# Binder Side Chains Against a DUF1828 Domain-Containing Protein

The target is a DUF1828 domain-containing protein, and the binder is a small designed protein.

Target sequence: MAQDIERQFQEKVCRKIYLKTEGIHRFRVFTPFSFEDGDNLGIILRRENSHWILTDEGHTFMHLSYDMDEHDLQRGTRARIISNVVSMYGVEERAGELVLKIEDDNFGDALYSFVQALLKITDVSYLSRERVRSTFMEDLRHFLGRCWRPDAR

Starting design: SLYKIYKEAKEFLREGKKNPSAKGVLAQKISETKGYFEEYLKNFDDPSYAKYIKKFIKILEKDIKELQ

Predicted starting complex, target first:
């Protein structure tokens, strides 16, 4: 029972993580994870100098900038959240490119950290959705007297 | 990266609008940026960026019109 369940986890999850060659020492990384609108995460594994990196090559911020002004990503609460996530996961932000250096050939751990960082960064989009105001939402919030943002992290 | 190019163009526009005499320089920079993205779509190097680049082009077109 537990052994069969564990095998199914390994088969159904791990088989959806794979590489496709895009050049010398450059691979596109596919994962079962996506942004909330169903778009795939943009992840590249490539060499930089004497080490491997994971990078989105700016895809995450391009995704975020589709529905919001890029300036809104550089200030206030959104910028603070992004900075905290970058620091928490050891990710470097290079003018809109997100980079994670892979230490000691720990590719799996690095991918786990990078995916988490990308997903948490895109969560700032939920803050912008609160700008769509309606009398219903204001009445519901007042009536309940509680947080009405279950996805705001 | 493509995002860096877009971000820097928008920052240049935002800061330059503080000087009304900069309209010509701003229009040139925004037009050059738009042309770069149009060339990218022509080549279709990575279709995962295409919808974002099309959106950016529309925004930059609006910016150019507002400078005129």
């Amino acid at each position: 029972m537990a052994q069969d369940i564990e095998r199914q986890f390994q088969e159904k999850v791990c088989r959806k993580i794979y590489l496709k060659t895009e050049g010398i020492h450059r691979f596109r990384v596919f994962t079962p994870f996506s942004f909330e609108d169903g778009d795939n995460l943009g992840i590249i594994l490539r060499r930089e100098n004497s080490h491997w990196i994971l990078t989105d090559e700016g895809h995450t911020f391009m995704h975020l900038s589709y529905d919001m002004d890029e300036h809104d990503l550089q200030r206030g609460t959104r910028a603070r959240i992004i900075s905290n996530v970058v620091s928490m996961y050891g990710v470097e932000e290079r003018a809109g490119e997100l980079v994670l250096k892979i230490e000691d050939d720990n590719f799996g751990d690095a991918l786990y950290s990078f995916v988490q960082a990308l997903l948490k960064i895109t969560d700032v989009s939920y803050l912008s959705r609160e700008r769509v105001r309606s009398t219903f939402m204001e009445d519901l919030r007042h009536f309940l007297g509680r947080c009405w943002r279950p996805d705001a992290r | 990266s493509l995002y860096k190019i877009y971000k820097e163009a928008k920052e240049f526009l935002r800061e330059g609008k503080k000087n009304p005499s900069a309209k010509g320089v701003l229009a040139q920079k925004i037009s050059e940026t738009k042309g770069y993205f149009e060339e990218y779509l022509k080549n279709f190097d990575d279709p995962s960026y295409a919808k974002y680049i099309k959106k950016f082009i529309k925004i930059l077109e609006k910016d150019i019109k507002e400078l005129q």

The structures and binding effects described here are all computed from a structural model; they are likely, but no experiment has verified them.

## Helix 3 and the start of the chain

The first variant puts phenylalanine in place of Tyr52 and tryptophan in place of Phe56, both on the binder's helix 3. In the starting design, Tyr52 hydrogen bonds to the target's Asp39 and His63 and packs against His59, Met62, His63 and Tyr66, while Phe56 lies against Met62 and Ser65. The pair is predicted to impair binding severely, and the model finds no reliable placement for the variant. Phenylalanine lacks the hydroxyl behind Tyr52's hydrogen bonds, but both swaps keep an aromatic ring, so the contacts don't account for so large a loss. The starting design remains the best design so far.

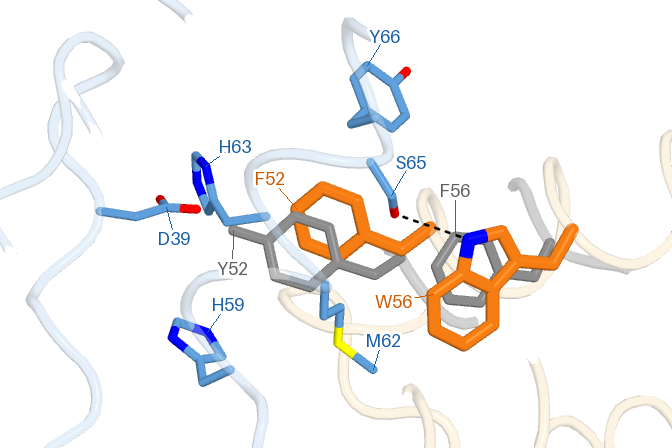
Phenylalanine in place of Tyr52 and tryptophan in place of Phe56, with old side chains in gray, new ones in orange and target residues, including Asp39, Met62 and Tyr66, in blue. Only one of the repeated predictions is pictured each time, with dashes for its possible hydrogen bonds; some don't hold up in repeat predictions, and the text doesn't count them.

The next variant makes three swaps near the start of the binder: phenylalanine in place of Ser1, glutamate in place of Lys4 and arginine in place of Lys10. Ser1 only grazes the target's Glu57, Gly58 and Ala95; on helix 1, Lys4 packs on Ala95 and Lys10 on Glu70. This is a far poorer predicted binder, again without a dependable pose. Reversing the charge at position 4 may hurt beside a target surface rich in acidic residues, though the three swaps can't be separated. None is kept.

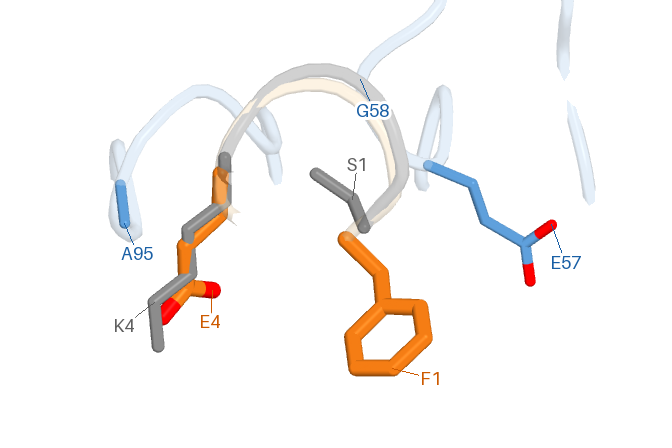
Phenylalanine in place of Ser1 and glutamate in place of Lys4, near target residues Glu57, Gly58 and Ala95.

Another triple variant of the starting design places arginine at Lys10, isoleucine at Tyr49 and tryptophan at Phe56. Lys10 rests on the target's Glu70; Tyr49, in the loop before helix 3, packs on His59 and Met62; Phe56 touches Met62 and Ser65. The variant is predicted to bind better, and all three swaps are carried forward. Arg10 now forms a salt bridge with the target's Asp69 while still packing on Glu70, Ile49 keeps Met62 but leaves His59, and Trp56 packs on Met62 and hydrogen bonds to Ser65. Some contacts disappear, among them a salt bridge from the binder's Asp46 to the target's Arg28. The new polar contacts probably outweigh these losses, but no single swap can claim the gain.

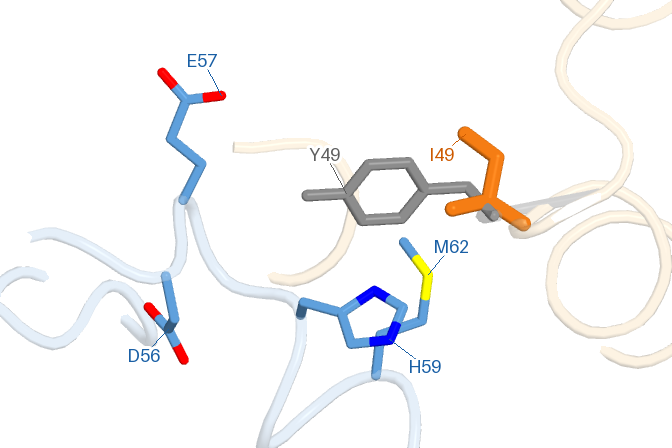
Isoleucine in place of Tyr49, with target residues Asp56, Glu57, His59 and Met62.

## The loop and helix 3 near Tyr66

Here serine replaces Ile49, which packs on the target's Met62, and phenylalanine replaces Tyr52, which now hydrogen bonds to Asp39 and packs on Met62, His63 and Tyr66. Predicted binding is essentially unchanged, so neither swap is adopted. Ser49 still touches Met62, and Phe52 keeps all three packing partners but gives up the hydrogen bond. Elsewhere, the binder's Tyr3 regains Met62, Arg10 forms a salt bridge with the target's Glu70, and the backbone of Ser48 hydrogen bonds to His59. These gains may offset what is lost.

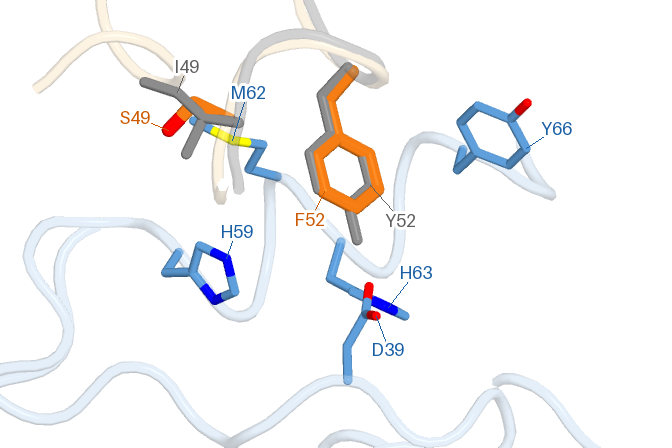
Serine in place of Ile49 and phenylalanine in place of Tyr52, near target residues Asp39, His59, Met62, His63 and Tyr66.

The same swap at Tyr52, to phenylalanine, is next paired with glutamate in place of Ala50, a helix 3 residue with no steady contact to the target. Tyr52 has the same partners as before. The pair is predicted to bind much worse, and its position on the target can't be modelled with confidence. Since phenylalanine at 52 was tolerated in the previous variant, suspicion falls on the glutamate, but Ala50's lack of contacts leaves the cause unclear. The best design so far is unchanged.

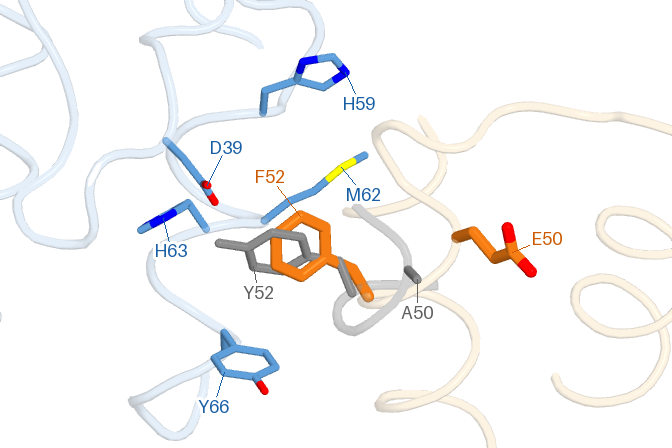
Glutamate in place of Ala50 and phenylalanine in place of Tyr52, with target residues Asp39, Met62, His63 and Tyr66 among those drawn.

## Helix 1 along Glu70 and Gln74

Valine now stands in for both Glu11 on helix 1 and Ile53 on helix 3. Each old residue has only a marginal contact: Glu11 with the target's Gln74, Ile53 with Met62. Even so, the variant is a far poorer predicted binder with no settled arrangement on the target. Such slight contacts can't explain the size of the drop, and neither swap is retained.

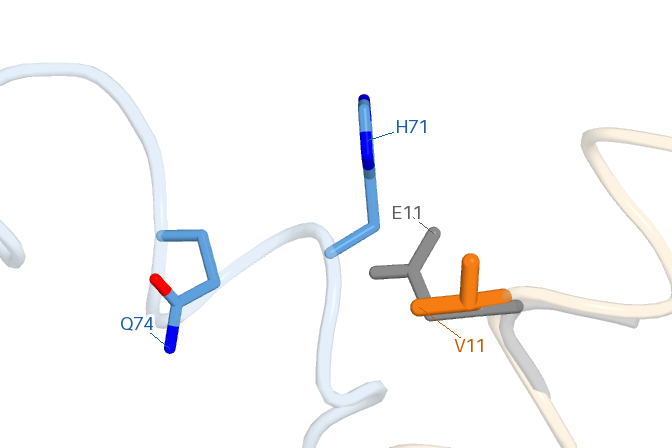
Valine in place of Glu11, near target residues His71 and Gln74.

Two lysines come next, in place of Glu11 and of Arg14, both on helix 1. Glu11 has its faint contact with the target's Gln74, whereas Arg14 forms a salt bridge with Glu70 and packs on His71. Together they are predicted to impair binding strongly, and the modelled complex loses its definition. Lysine keeps the positive charge at position 14, so charge alone doesn't explain the result. The design goes on with Glu11 and Arg14.

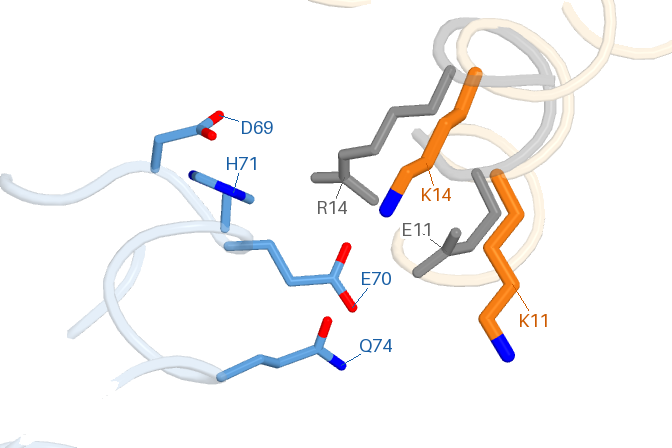
Lysine in place of Glu11 and of Arg14, with target residues Asp69, Glu70, His71 and Gln74.

## Helix 1 and helix 3 together

This variant joins alanine in place of Lys4, which packs on the target's Ala95, with phenylalanine in place of Tyr52, which bonds to Asp39 and packs on Met62, His63 and Tyr66. The combination is predicted to improve binding, and both swaps enter the best design so far. Ala4 still meets Ala95, and Phe52 keeps its three packing partners without the hydrogen bond. The binder's Ser1 now hydrogen bonds to the backbone of Ala95, and Lys7 to Gln74. A shorter side chain at position 4 may leave its neighbours more room, though its effect isn't isolated from that of Phe52.

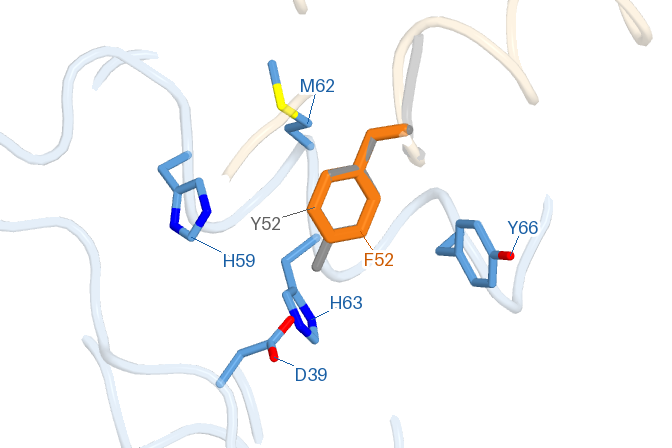
Phenylalanine in place of Tyr52, near target residues Asp39, His59, Met62, His63 and Tyr66.

Methionine then takes the place of Tyr3 on helix 1, and asparagine that of Lys51 on helix 3. Tyr3 packs on the target's Phe61, Glu70 and Gly96; Lys51 forms a salt bridge with Asp39. The variant is predicted to bind far worse, and no convincing pose emerges. Asparagine has no charge with which to keep the salt bridge, and methionine has no aromatic ring; either loss could contribute. Tyr3 and Lys51 stay.

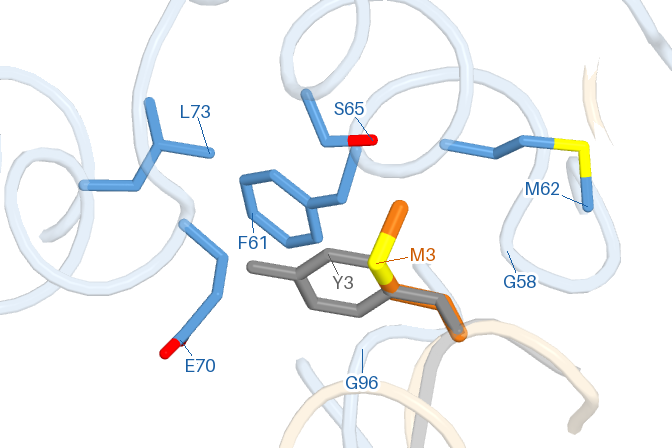
Methionine in place of Tyr3, laid onto the earlier design's pose, with target residues including Phe61, Met62, Glu70 and Gly96.

## The chain's first residue and its neighbours

Threonine in place of Ser1 is combined with aspartate in place of Lys7 on helix 1. Ser1 hydrogen bonds to the backbone of the target's Ala95, and Lys7 both hydrogen bonds to and packs on Gln74. The outcome is a much poorer predicted binder, so both swaps are dropped. Thr1 shifts to Gly58 and Glu97, Asp7 has no lasting contact, and Arg10 loses its salt bridge with the target's Asp69. A negative charge at position 7 is probably unwelcome near so many acidic target residues.

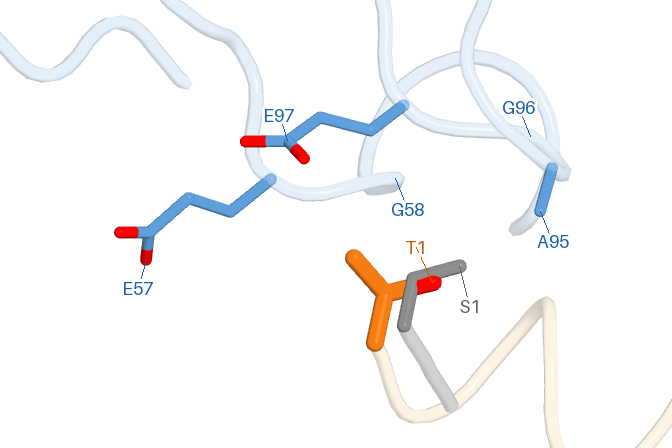
Threonine in place of Ser1, with target residues Glu57, Gly58, Ala95, Gly96 and Glu97.

Ser1 changes again, this time to asparagine, together with isoleucine in place of Phe52. Ser1 holds its hydrogen bond to the Ala95 backbone, and Phe52 packs on the target's Met62, His63 and Tyr66. The pair is predicted to impair binding, plainly but less drastically than many others, and is set aside. Asn1 keeps the hydrogen bond and adds Glu57 and Gly58; Ile52 loses His63. The binder's Lys7 also loses Gln74, and Tyr6 loses Glu70. The missing aromatic ring at 52 may matter, but the shifts on helix 1 could count as well.

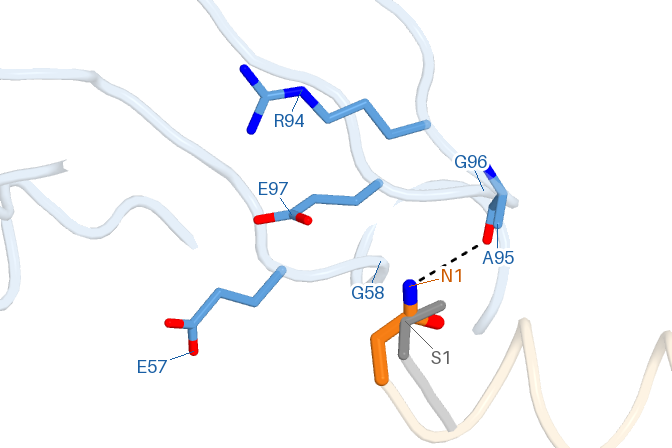
Asparagine in place of Ser1, near target residues Glu57, Gly58, Ala95 and Glu97, among others.

## The loop and helix 3 facing Met62 and Asp39

Lysine in place of Ile49 and histidine in place of Trp56 both alter residues that pack on the target's Met62; Trp56 also hydrogen bonds to Ser65. Predicted binding falls sharply, with no credible placement for the variant. A charged lysine and a smaller, more polar histidine are likely poorer partners for the greasy methionine. Ile49 and Trp56 are kept.

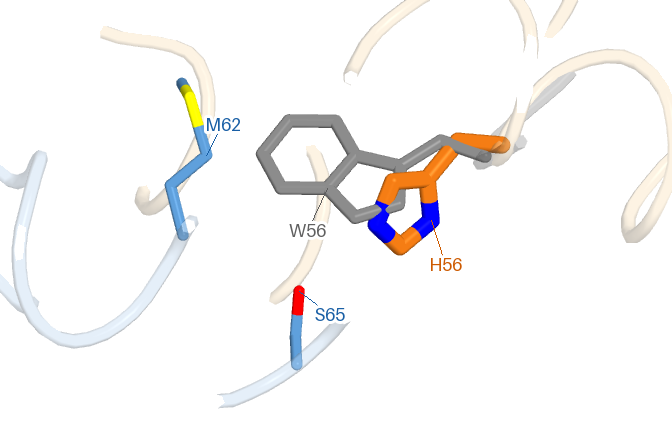
Histidine in place of Trp56, laid onto the earlier design's pose, with target residues Met62 and Ser65.

Two neighbours on helix 3, Lys51 and Phe52, both become asparagine. Lys51 supplies the salt bridge to the target's Asp39, and Phe52 the packing on Met62, His63 and Tyr66. This is a drastically poorer predicted binder whose pose can't be trusted. Asparagine offers neither the charge of the one nor the aromatic ring of the other, which probably explains much of the loss. The best design so far retains both originals.

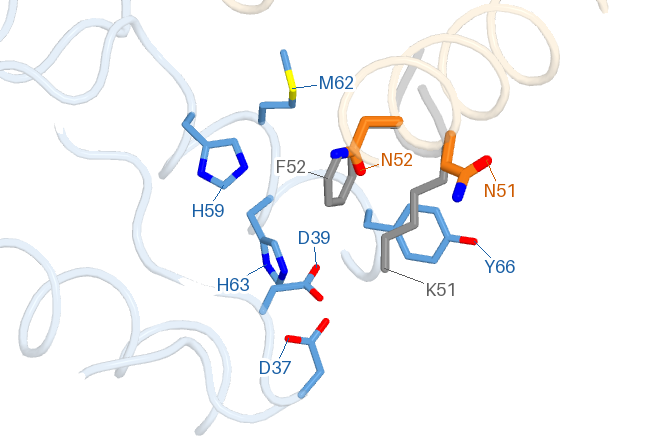
Asparagine in place of Lys51 and of Phe52, laid onto the earlier design's pose, with target residues including Asp37, Asp39, Met62 and Tyr66.

## Helix 1 from Ser1 to Arg14

Alanine in place of Ser1 is joined by tryptophan in place of Tyr3. Ser1 bonds to the Ala95 backbone, and Tyr3 packs on the target's Phe61, Glu70 and Gly96. The variant is predicted to bind far worse and is not taken up. Ala1, with no polar group on its side chain, only skims the target, while Trp3 keeps all of Tyr3's partners and adds Met62. The binder's Tyr6 loses Glu70, and Lys7 its hydrogen bond to Gln74. These modest changes don't fully explain so heavy a penalty.

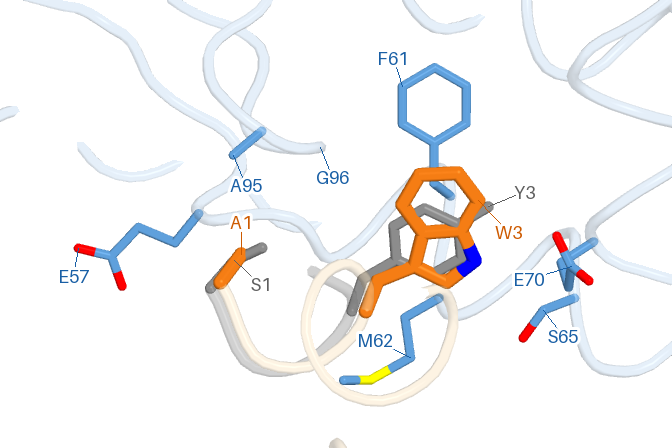
Alanine in place of Ser1 and tryptophan in place of Tyr3, with target residues including Phe61, Met62, Glu70 and Ala95.

Next, arginine replaces Lys7, which hydrogen bonds to and packs on the target's Gln74, and serine replaces Thr33, a helix 2 residue with no steady target contact. The variant is a better predicted binder, and both swaps are carried forward. Arg7 packs on Gln74 and Ala95 and forms a salt bridge with Glu93; Ser33 still touches nothing. Ser1 loses its hydrogen bond to Ala95, yet Tyr3 regains Met62 and Lys51 packs on Tyr66. The new salt bridge is the likeliest reason, though the swap at 33 wasn't tested apart.

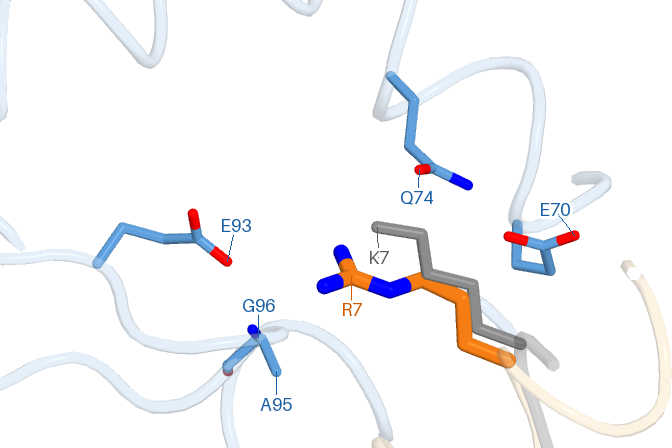
Arginine in place of Lys7, near target residues Glu70, Gln74, Glu93, Ala95 and Gly96.

Phenylalanine in place of Tyr3 now accompanies lysine in place of Arg14. Tyr3 packs on the target's Phe61, Met62, Glu70 and Gly96, and Arg14 holds its salt bridge with Glu70 while packing on His71. The two are predicted to impair binding greatly, and the model can't place the variant securely. Phenylalanine keeps the ring and lysine the charge, so the cause stays open. Neither is adopted.

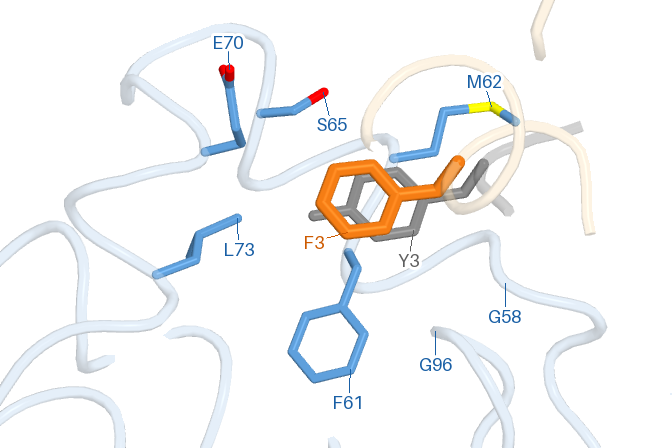
Phenylalanine in place of Tyr3, with target residues including Phe61, Met62, Glu70 and Gly96.

Finally, arginine replaces Ser1, which has only light contact with the target's Glu57, Gly58 and Ala95, and serine replaces Arg10, which forms a salt bridge with Asp69 and packs on Glu70. Predicted binding is much worse, and both originals remain. Arg1 only brushes Glu57, and Ser10 still packs on Glu70 but, being uncharged, can't keep the salt bridge. Arg14 also loses its own salt bridge with Glu70 and comes near the target's Arg75, a like charge. Loss of positive charge at position 10 is a probable contributor.

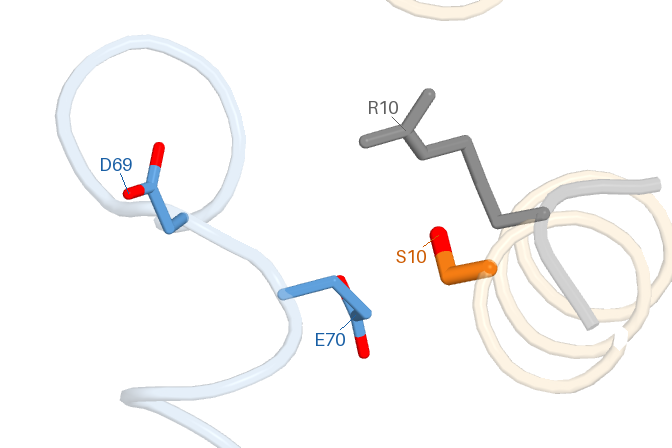
Serine in place of Arg10, with target residues Asp69 and Glu70.

The overall best is therefore the design that carries Ala4, Arg7, Arg10, Ser33, Ile49, Phe52 and Trp56, and it is predicted to bind far better than the starting design.

Final design: SLYAIYREAREFLREGKKNPSAKGVLAQKISESKGYFEEYLKNFDDPSIAKFIKKWIKILEKDIKELQ

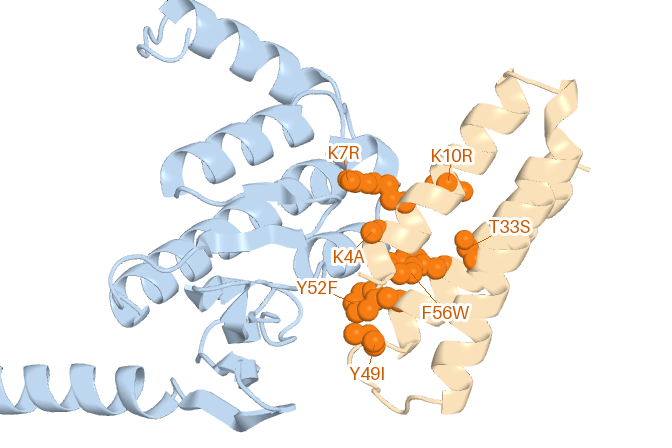
The whole final complex, with the target in pale blue, the binder in pale orange and the side chains that differ from the starting design as orange spheres.

## What this target wants from a binder

The predictions favor a greasy, largely aromatic group around the target's Met62: Tyr3, Ile49, Phe52 and Trp56. At position 52, phenylalanine can stand in for tyrosine in the right company, while the variants with isoleucine or asparagine fare worse. Position 49 seems more forgiving, since serine appears in a variant that holds level, but lysine appears in one that falls far. Tyr3 looks hard to replace: variants with methionine, tryptophan or phenylalanine there all drop sharply.

Around this group, the predictions favor positive charge facing the target's acidic residues: Arg7 toward Glu93, Arg10 toward Asp69, Arg14 toward Glu70, and Lys51 toward Asp37 and Asp39. Lysine at 14 and asparagine at 51 each appear twice, always in much poorer predicted binders. A short side chain suits position 4, beside Ala95, and serine remains the safest choice at position 1.

What to avoid, on this evidence, is acidic side chains at positions 4, 7 and 50, and polar or charged replacements for the residues packed on Met62. Glu11 and Ile53 are also best left alone, although their slight contacts don't show why. Every variant combines swaps, so these are leanings for each position rather than isolated effects.